The binder covers a mostly helical surface of a bacterial ATP-binding protein, where leucine and methionine side chains lie among charged and polar groups. The binder is a 119-residue nanobody, numbered sequentially rather than by an antibody scheme.

Target sequence: MRTQRFEFRASFSDLDEGLDVLHRSVERLRRATGRGPDDRPLMLFETALGEIGSNVLTHGSPPGAARPVEYWLRLDHDSLVASLTDSGPPVHEHLGRHMPGQDREDGRGLAMAHSLLDELGYERDGDLNRWRLVKRL

Starting nanobody: EVQLVESGGGVVQPGGSLRLSCAASGFSYPFEMRSWVRQAPGKGPEWVSSISKLNGDHLYADSVKGRFTISRDNSKNTLYLQMNSLRPEDTALYYCAKENDVYMEDRYSSQGTLVTVSS

Predicted complex (target, then binder):
């Protein structure tokens, strides 16, 4: 028996704490929806969440002056959406200055993201990066 | 700069097996590889397998599930891909990757290891 709605919110600054919070949010979702550990869409989503979340926690805050990452997870019918907001530098500034020639050709990160998620979004809002992960369950 | 060194590729007949390895070299901090990606001739990259950061689950693309096994030896900082029941469509250049990071993926170099499955 599945619930049609689920919400979870948290904020965190530490990598280990953050990864634990992300894991617990998915476990709560499993209990609320009756989805087991073998549910493939949720397994793929959880993997993507861990990879994006760890990047945000590692690279989204200035050293020594960290602001909390804001996180929410929502399910409405079969649409699962996660949001991560960080106060780090804009992505294009970090990546666009030093693209190695060999790495530019492969698109490996993009291929992995599209295999795990239905949508991965990024936007800059003032001084904030907002990441959006979407998976239909 | 960190270099990823993939090895274990080669030419095998259909139904054969290969074991790929990926080690990191370069310096200053531990570097964990968790994913395999492949690129067949004339095609774009295709995700193959990952070990989840959140719970350690082993995940596989549908095309390889049941035939490939991902594993990691932390003491050697080495990622493995055991490939069984190989098919011609598995022919590709295989790369390992640290993480699925559209944001940070260009901080290391790798050359991949070529797998050719043919009669």

All structures and outcomes here are predictions from a model, untested by experiment. Each step makes substitutions in the reference, the best nanobody so far.

## Step 1: N100Y/D106I

Is binding to the target enhanced by N100Y/D106I?

No, predicted binding is diminished. Binder N100 touches target E51, M112 and A113, with a backbone hydrogen bond to E51, while binder D106 has no consistent partner. The variant cannot be placed reliably, leaving the cause open, and the starting design remains the reference.

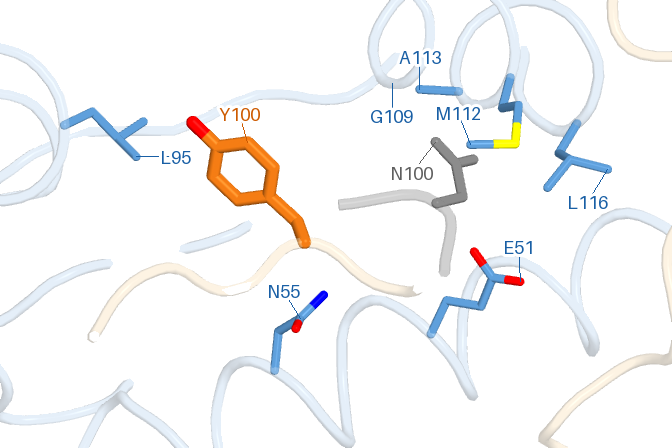
N100Y is overlaid on the earlier pose near target E51, M112 and A113, with the old side chain gray, the new one orange and target residues blue. Here and below, any dashes link polar atoms that lie close in one sampled model; the description keeps to bonds found in a majority of the models.

## Step 2: E99Y/Y108F

Will the target be bound less tightly after E99Y/Y108F?

No, it is predicted to be bound far more tightly. Binder E99 only grazes the target, whereas Y99 lies against target I52, G109, A113 and L120 and makes a backbone hydrogen bond to E51. Binder position 108 has no lasting contact before or after, so filling a nonpolar patch from 99 is the likely, though unisolated, cause. The nanobody also repositions, parting its N100 from target E51 and its V102 from target L110. Both substitutions carry forward.

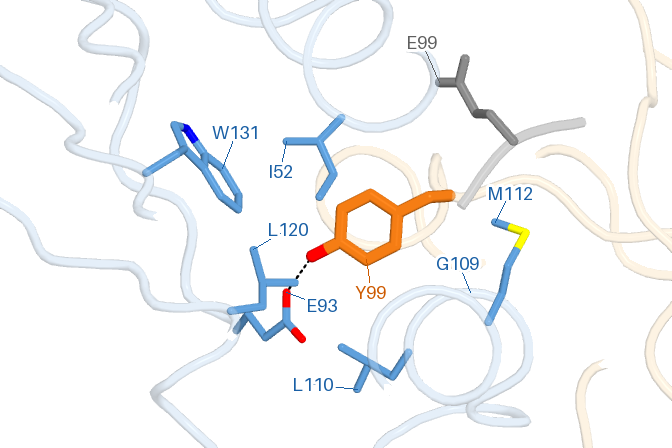
E99Y is shown near target I52, G109 and L120, with the old binder overlaid on the new pose.

## Step 3: S35M/Y103R

Would swapping the reference for S35M/Y103R improve our hit?

No, it is a large predicted setback. Binder S35 merely brushes target M112, but Y103 rests against target N55, H59, G60, V91 and W131 and hydrogen-bonds to D86 and W131. Arginine may suit that partly aromatic site poorly, though no dependable structure emerges.

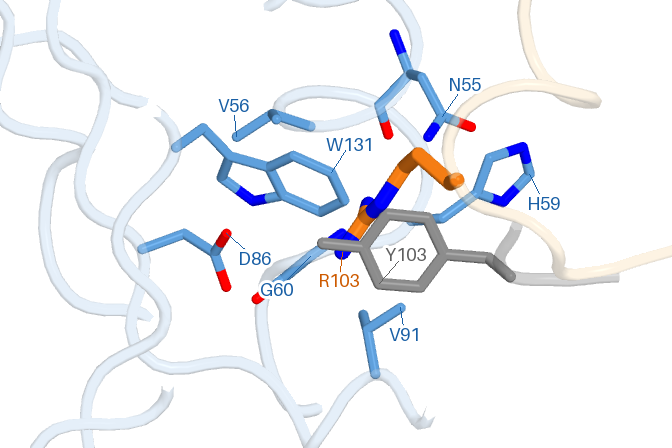
Y103R is overlaid on the earlier pose beside target H59, D86 and W131.

## Step 4: N55G/Y99E/M104G

Does N55G/Y99E/M104G give the target a stronger partner than the reference?

No, a far weaker one is predicted, with no clear placement. Glycine removes the binder N55 side chain, which hydrogen-bonds to target E46, and glutamate returns a charge to the nonpolar patch near target E51. Either could hurt, while binder M104 has only a glancing contact with target H59 to lose.

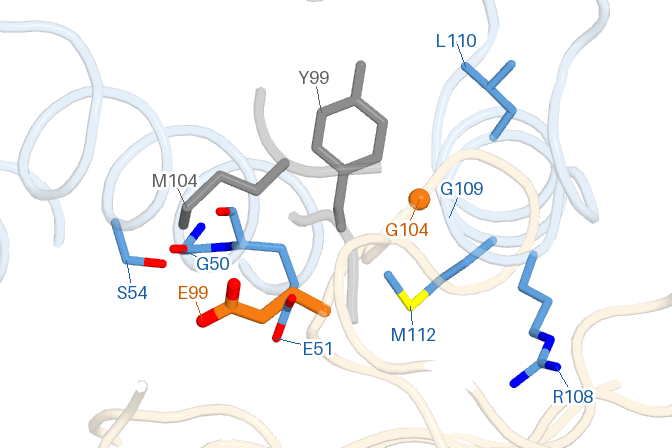
Y99E/M104G is overlaid on the earlier pose near target E51, G109 and M112.

## Step 5: S50T/N55D/D106N

Does S50T/N55D/D106N enhance binding?

No, computed binding is greatly diminished. Binder S50 skims target T47 and M112, and binder D106 has no stable contact. N55D would put a negative charge beside target E46, so repulsion is plausible, but the variant's position is too uncertain to confirm it.

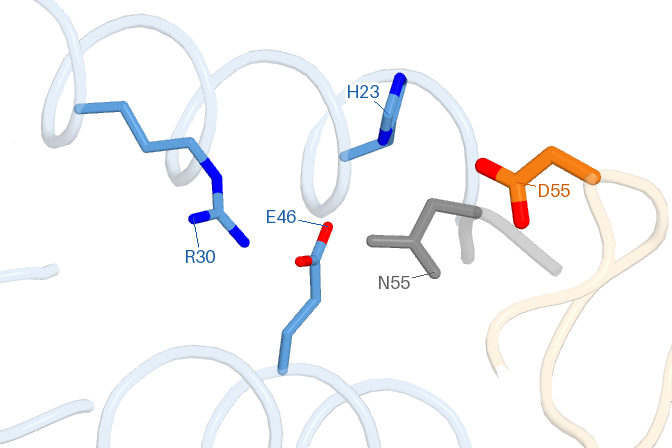
N55D is overlaid on the earlier pose near target H23, R30 and E46.

## Step 6: L54F/Y103T

Will L54F/Y103T loosen the hold on the target?

Yes, the modelled hold is far looser. Binder L54 nestles among target L19, L22, H23, E46, L49 and G50, with a backbone hydrogen bond to H23. Phenylalanine may be too bulky there, and threonine too short to replace binder Y103 against target W131. No reliable structure tests either idea.

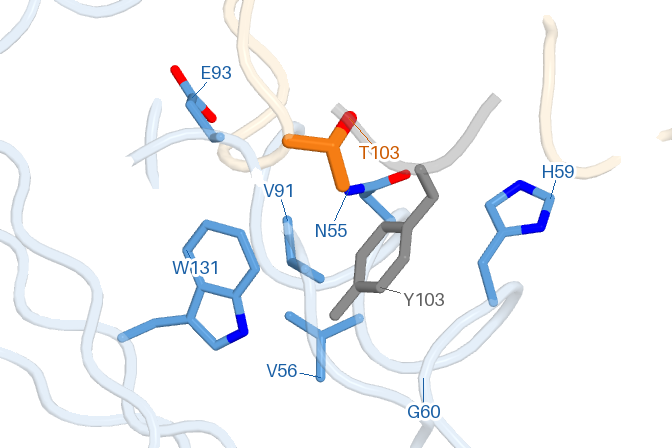
Y103T is overlaid on the earlier pose beside target H59, V91 and W131.

## Step 7: S35F/L54T

Would our hit improve with S35F/L54T?

No, the model shows a major setback. Binder F35 presses against target M112, which serine only brushes. Binder T54 hydrogen-bonds to target E46 and still touches H23, but gives up L19, L22, L49, G50 and the backbone bond to H23. The lost nonpolar contacts may outweigh the gains, although F35 could share the blame.

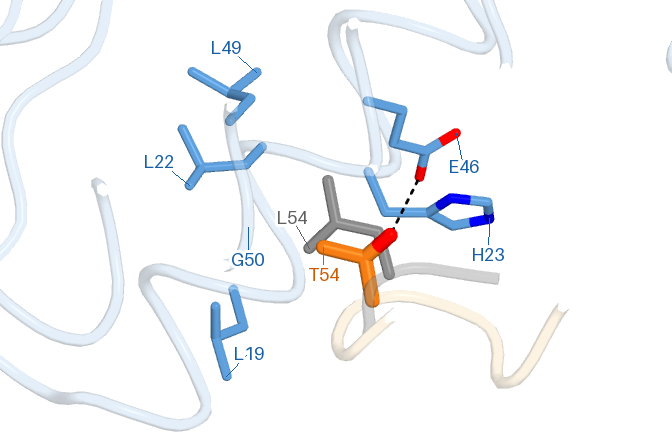
L54T is shown among target L19, L22, H23 and E46.

## Step 8: K53T/L54E

Could you check whether K53T/L54E makes a stronger partner?

It makes a much weaker one, by prediction. Binder K53 lies along target L19 and S54, a reach threonine may lack. Glutamate at 54 would bring charge among the target's leucines and near its E46, a likely mismatch, though the variant finds no convincing placement.

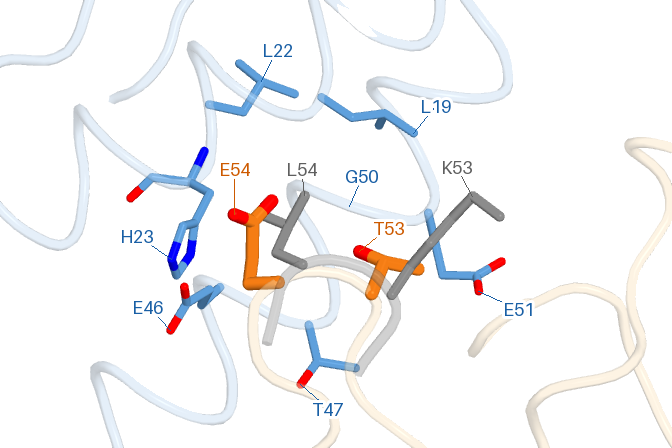
K53T/L54E is overlaid on the earlier pose near target L19, L22 and E46.

## Step 9: N100S/Y103T

Is binding enhanced by N100S/Y103T?

No, it is expected to fall sharply. In this reference, binder N100 hardly meets target N55, so suspicion falls on losing the Y103 ring and its hydrogen bonds to target D86 and W131. The variant's own contacts are uncertain.

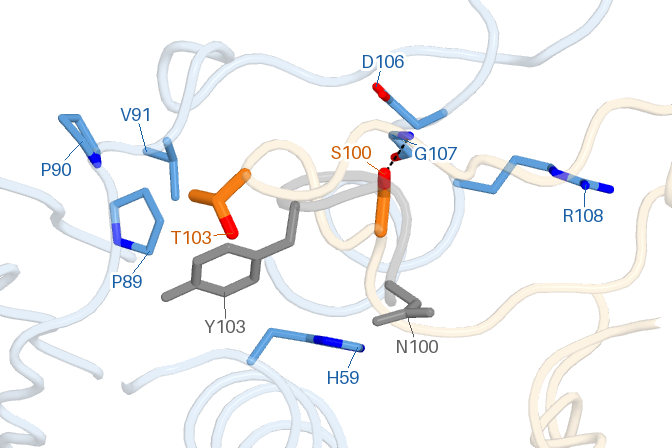
N100S/Y103T is shown with target H59, V91 and R108.

## Step 10: K53G/Y99E/Y103T

Will the target be held less tightly after K53G/Y99E/Y103T?

Yes, far less tightly in the model, and in no well-defined orientation. The substitutions remove the side chains resting on target L19, I52 and W131, respectively, and their effects cannot be separated.

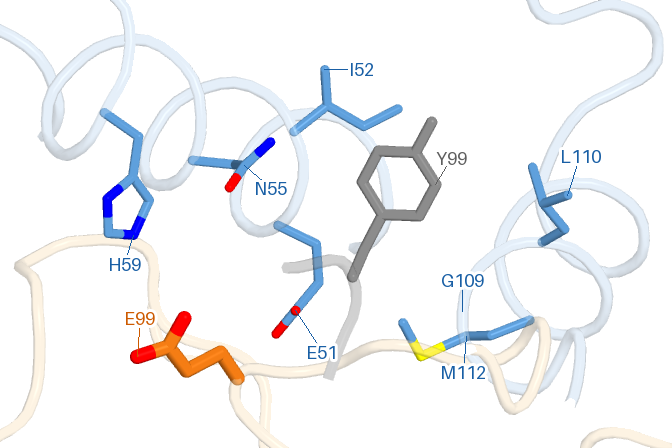
Y99E is overlaid on the earlier pose near target E51, I52 and M112.

## Step 11: Y99M/Y103M/R107Y

Would trading the reference for Y99M/Y103M/R107Y improve our hit?

Yes, it is a predicted improvement. Binder M99 keeps the backbone hydrogen bond to target E51 and fits against A48, E51, I52, M112, A113, L117 and L120, suggesting that a flexible nonpolar chain follows this pocket better than a ring. Binder M103 retains only target H59, so the tyrosine's hydrogen bonds are dispensable in this combination. Binder position 107 has no regular contact either way. Elsewhere, binder S35 and V37 settle against target M112, and binder P45 against target G107. All three substitutions enter the reference.

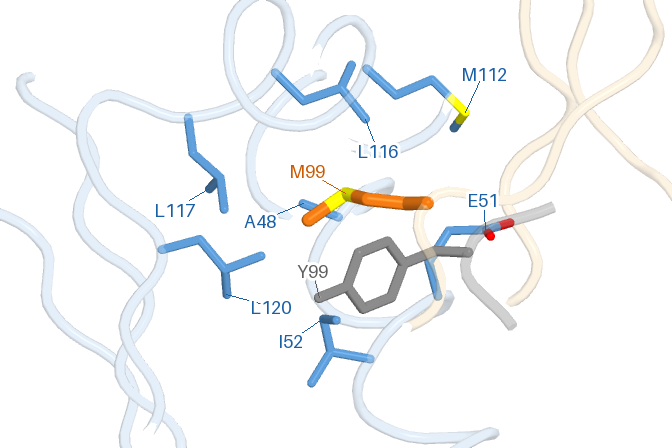
Y99M is shown among target A48, I52, M112, L117 and L120.

## Step 12: M99Y/D101T/M103L

Does M99Y/D101T/M103L offer the target a stronger partner?

No, the computed partner is far weaker. Binder Y99 now rests only on target E51, and binder P45 leaves target G107. Binder L103 trades target H59 for V91 and W131, while position 101 still just grazes target N55. The vacated pocket probably matters, but tyrosine reaches it in step 2, so the accompanying residues seem to count too.

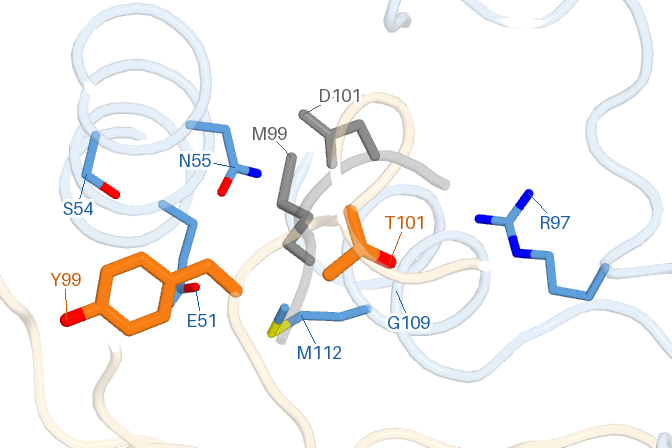
M99Y/D101T is shown near target E51, N55 and M112, with the old binder overlaid on the new pose.

## Step 13: K98I/M99H

Does the K98I/M99H variant enhance binding?

No, predicted binding drops steeply. Binder K98 only skims target E51, G109 and M112, whereas M99 fills the pocket. The more rigid, polar histidine may fit poorly, though there is no trustworthy structure to inspect.

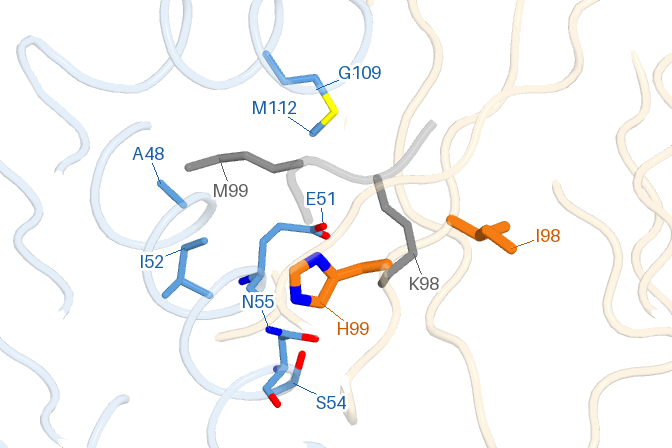
K98I/M99H is overlaid on the earlier pose near target A48, E51 and M112.

## Step 14: N55G/D101R

Will binding be looser after N55G/D101R?

Yes, much looser binding is predicted. Glycine cannot keep the side-chain hydrogen bond to target E46, and arginine adds bulk and reverses the charge where binder D101 lightly meets target N55. With the variant's placement unresolved, neither can be singled out.

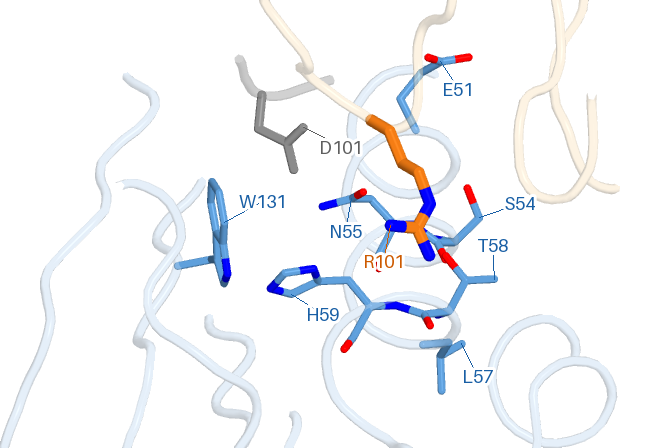
D101R is overlaid on the earlier pose near target S54, N55 and H59.

## Step 15: S35Y/K53L/M99I

Would replacing the reference with S35Y/K53L/M99I be an improvement?

No, it is a severe computed setback. Binder position 35 exchanges target M112 for T47, E51 and L116, and L53 keeps only target G50. Binder I99 reaches just target A48, E51 and L116, perhaps because a shorter, branched chain cannot enter as deeply. Binder M104 gains target L95, but L54 loses target H23, and target R108 loses its contact with binder A97 and its backbone bond with S110.

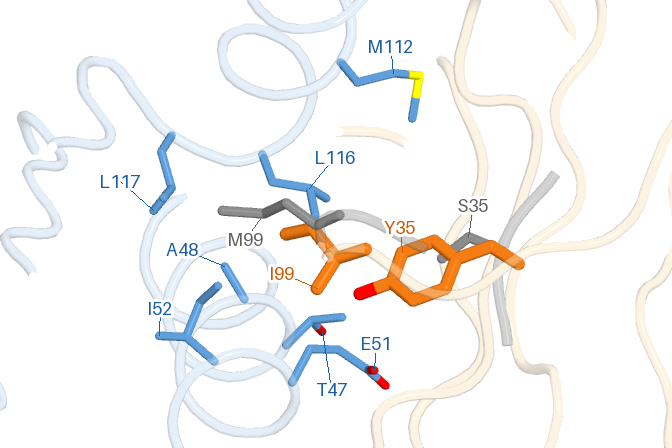
S35Y/M99I is shown among target T47, A48, E51 and L116.

## Step 16: N55G/M99E

Could you check whether N55G/M99E gives the target a stronger partner?

The prediction is for a far weaker one, with no settled binding position. Binder M99 gives way to a charge in a largely nonpolar pocket beside target E51, and the side chain that bonds to target E46 disappears. Both plausibly contribute.

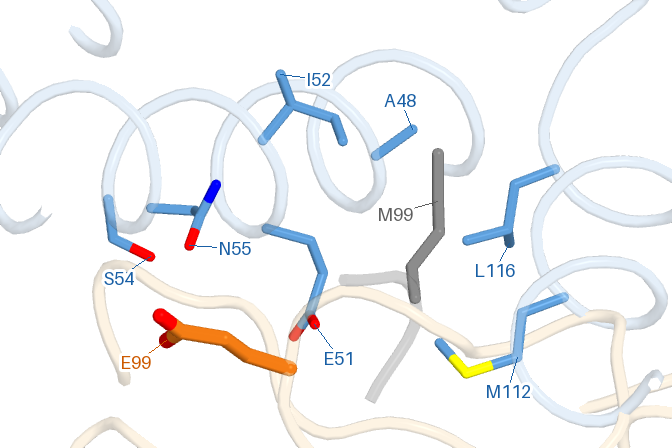
M99E is overlaid on the earlier pose near target E51, I52 and M112.

## What the target wants

The best design is the reference from step 11, predicted to be far better than the start, from which it differs by E99M/Y103M/R107Y/Y108F.

Final nanobody: EVQLVESGGGVVQPGGSLRLSCAASGFSYPFEMRSWVRQAPGKGPEWVSSISKLNGDHLYADSVKGRFTISRDNSKNTLYLQMNSLRPEDTALYYCAKMNDVMMEDYFSSQGTLVTVSS

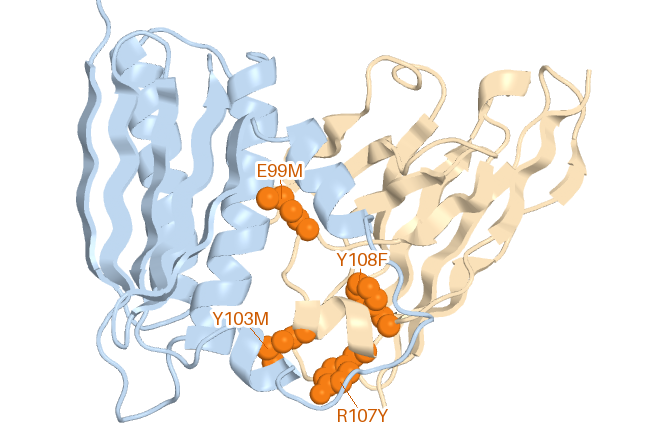
The final complex shows the target in pale blue and the binder in pale orange, with side chains that differ from the start as orange spheres.

The predictions favor a long, flexible, nonpolar side chain at binder position 99, reaching target A48, I52, M112, L117 and L120. They also favor leucine at 54 against target L19, L22 and L49, lysine at 53 along target L19, and a neutral hydrogen-bond donor at 55 facing target E46. Position 103, beside target H59, accepts tyrosine or methionine. Because substitutions always come in groups, these preferences are inferences.

Untested positions complete the modelled interface. Binder V37, W47 and L59 together cover target M43, L44, M112 and L116. Binder Y60 and D62 hold target R40 through a backbone hydrogen bond and a salt bridge, and binder Y95, A97 and S110 engage target R108.

The predictions disfavor variants with acidic residues at binder 54, 55 or 99, bulky residues at 35, glycine at 55, or threonine or arginine at 103. Nonpolar character alone does not appear sufficient at 54 or 99, where shape seems to matter as well.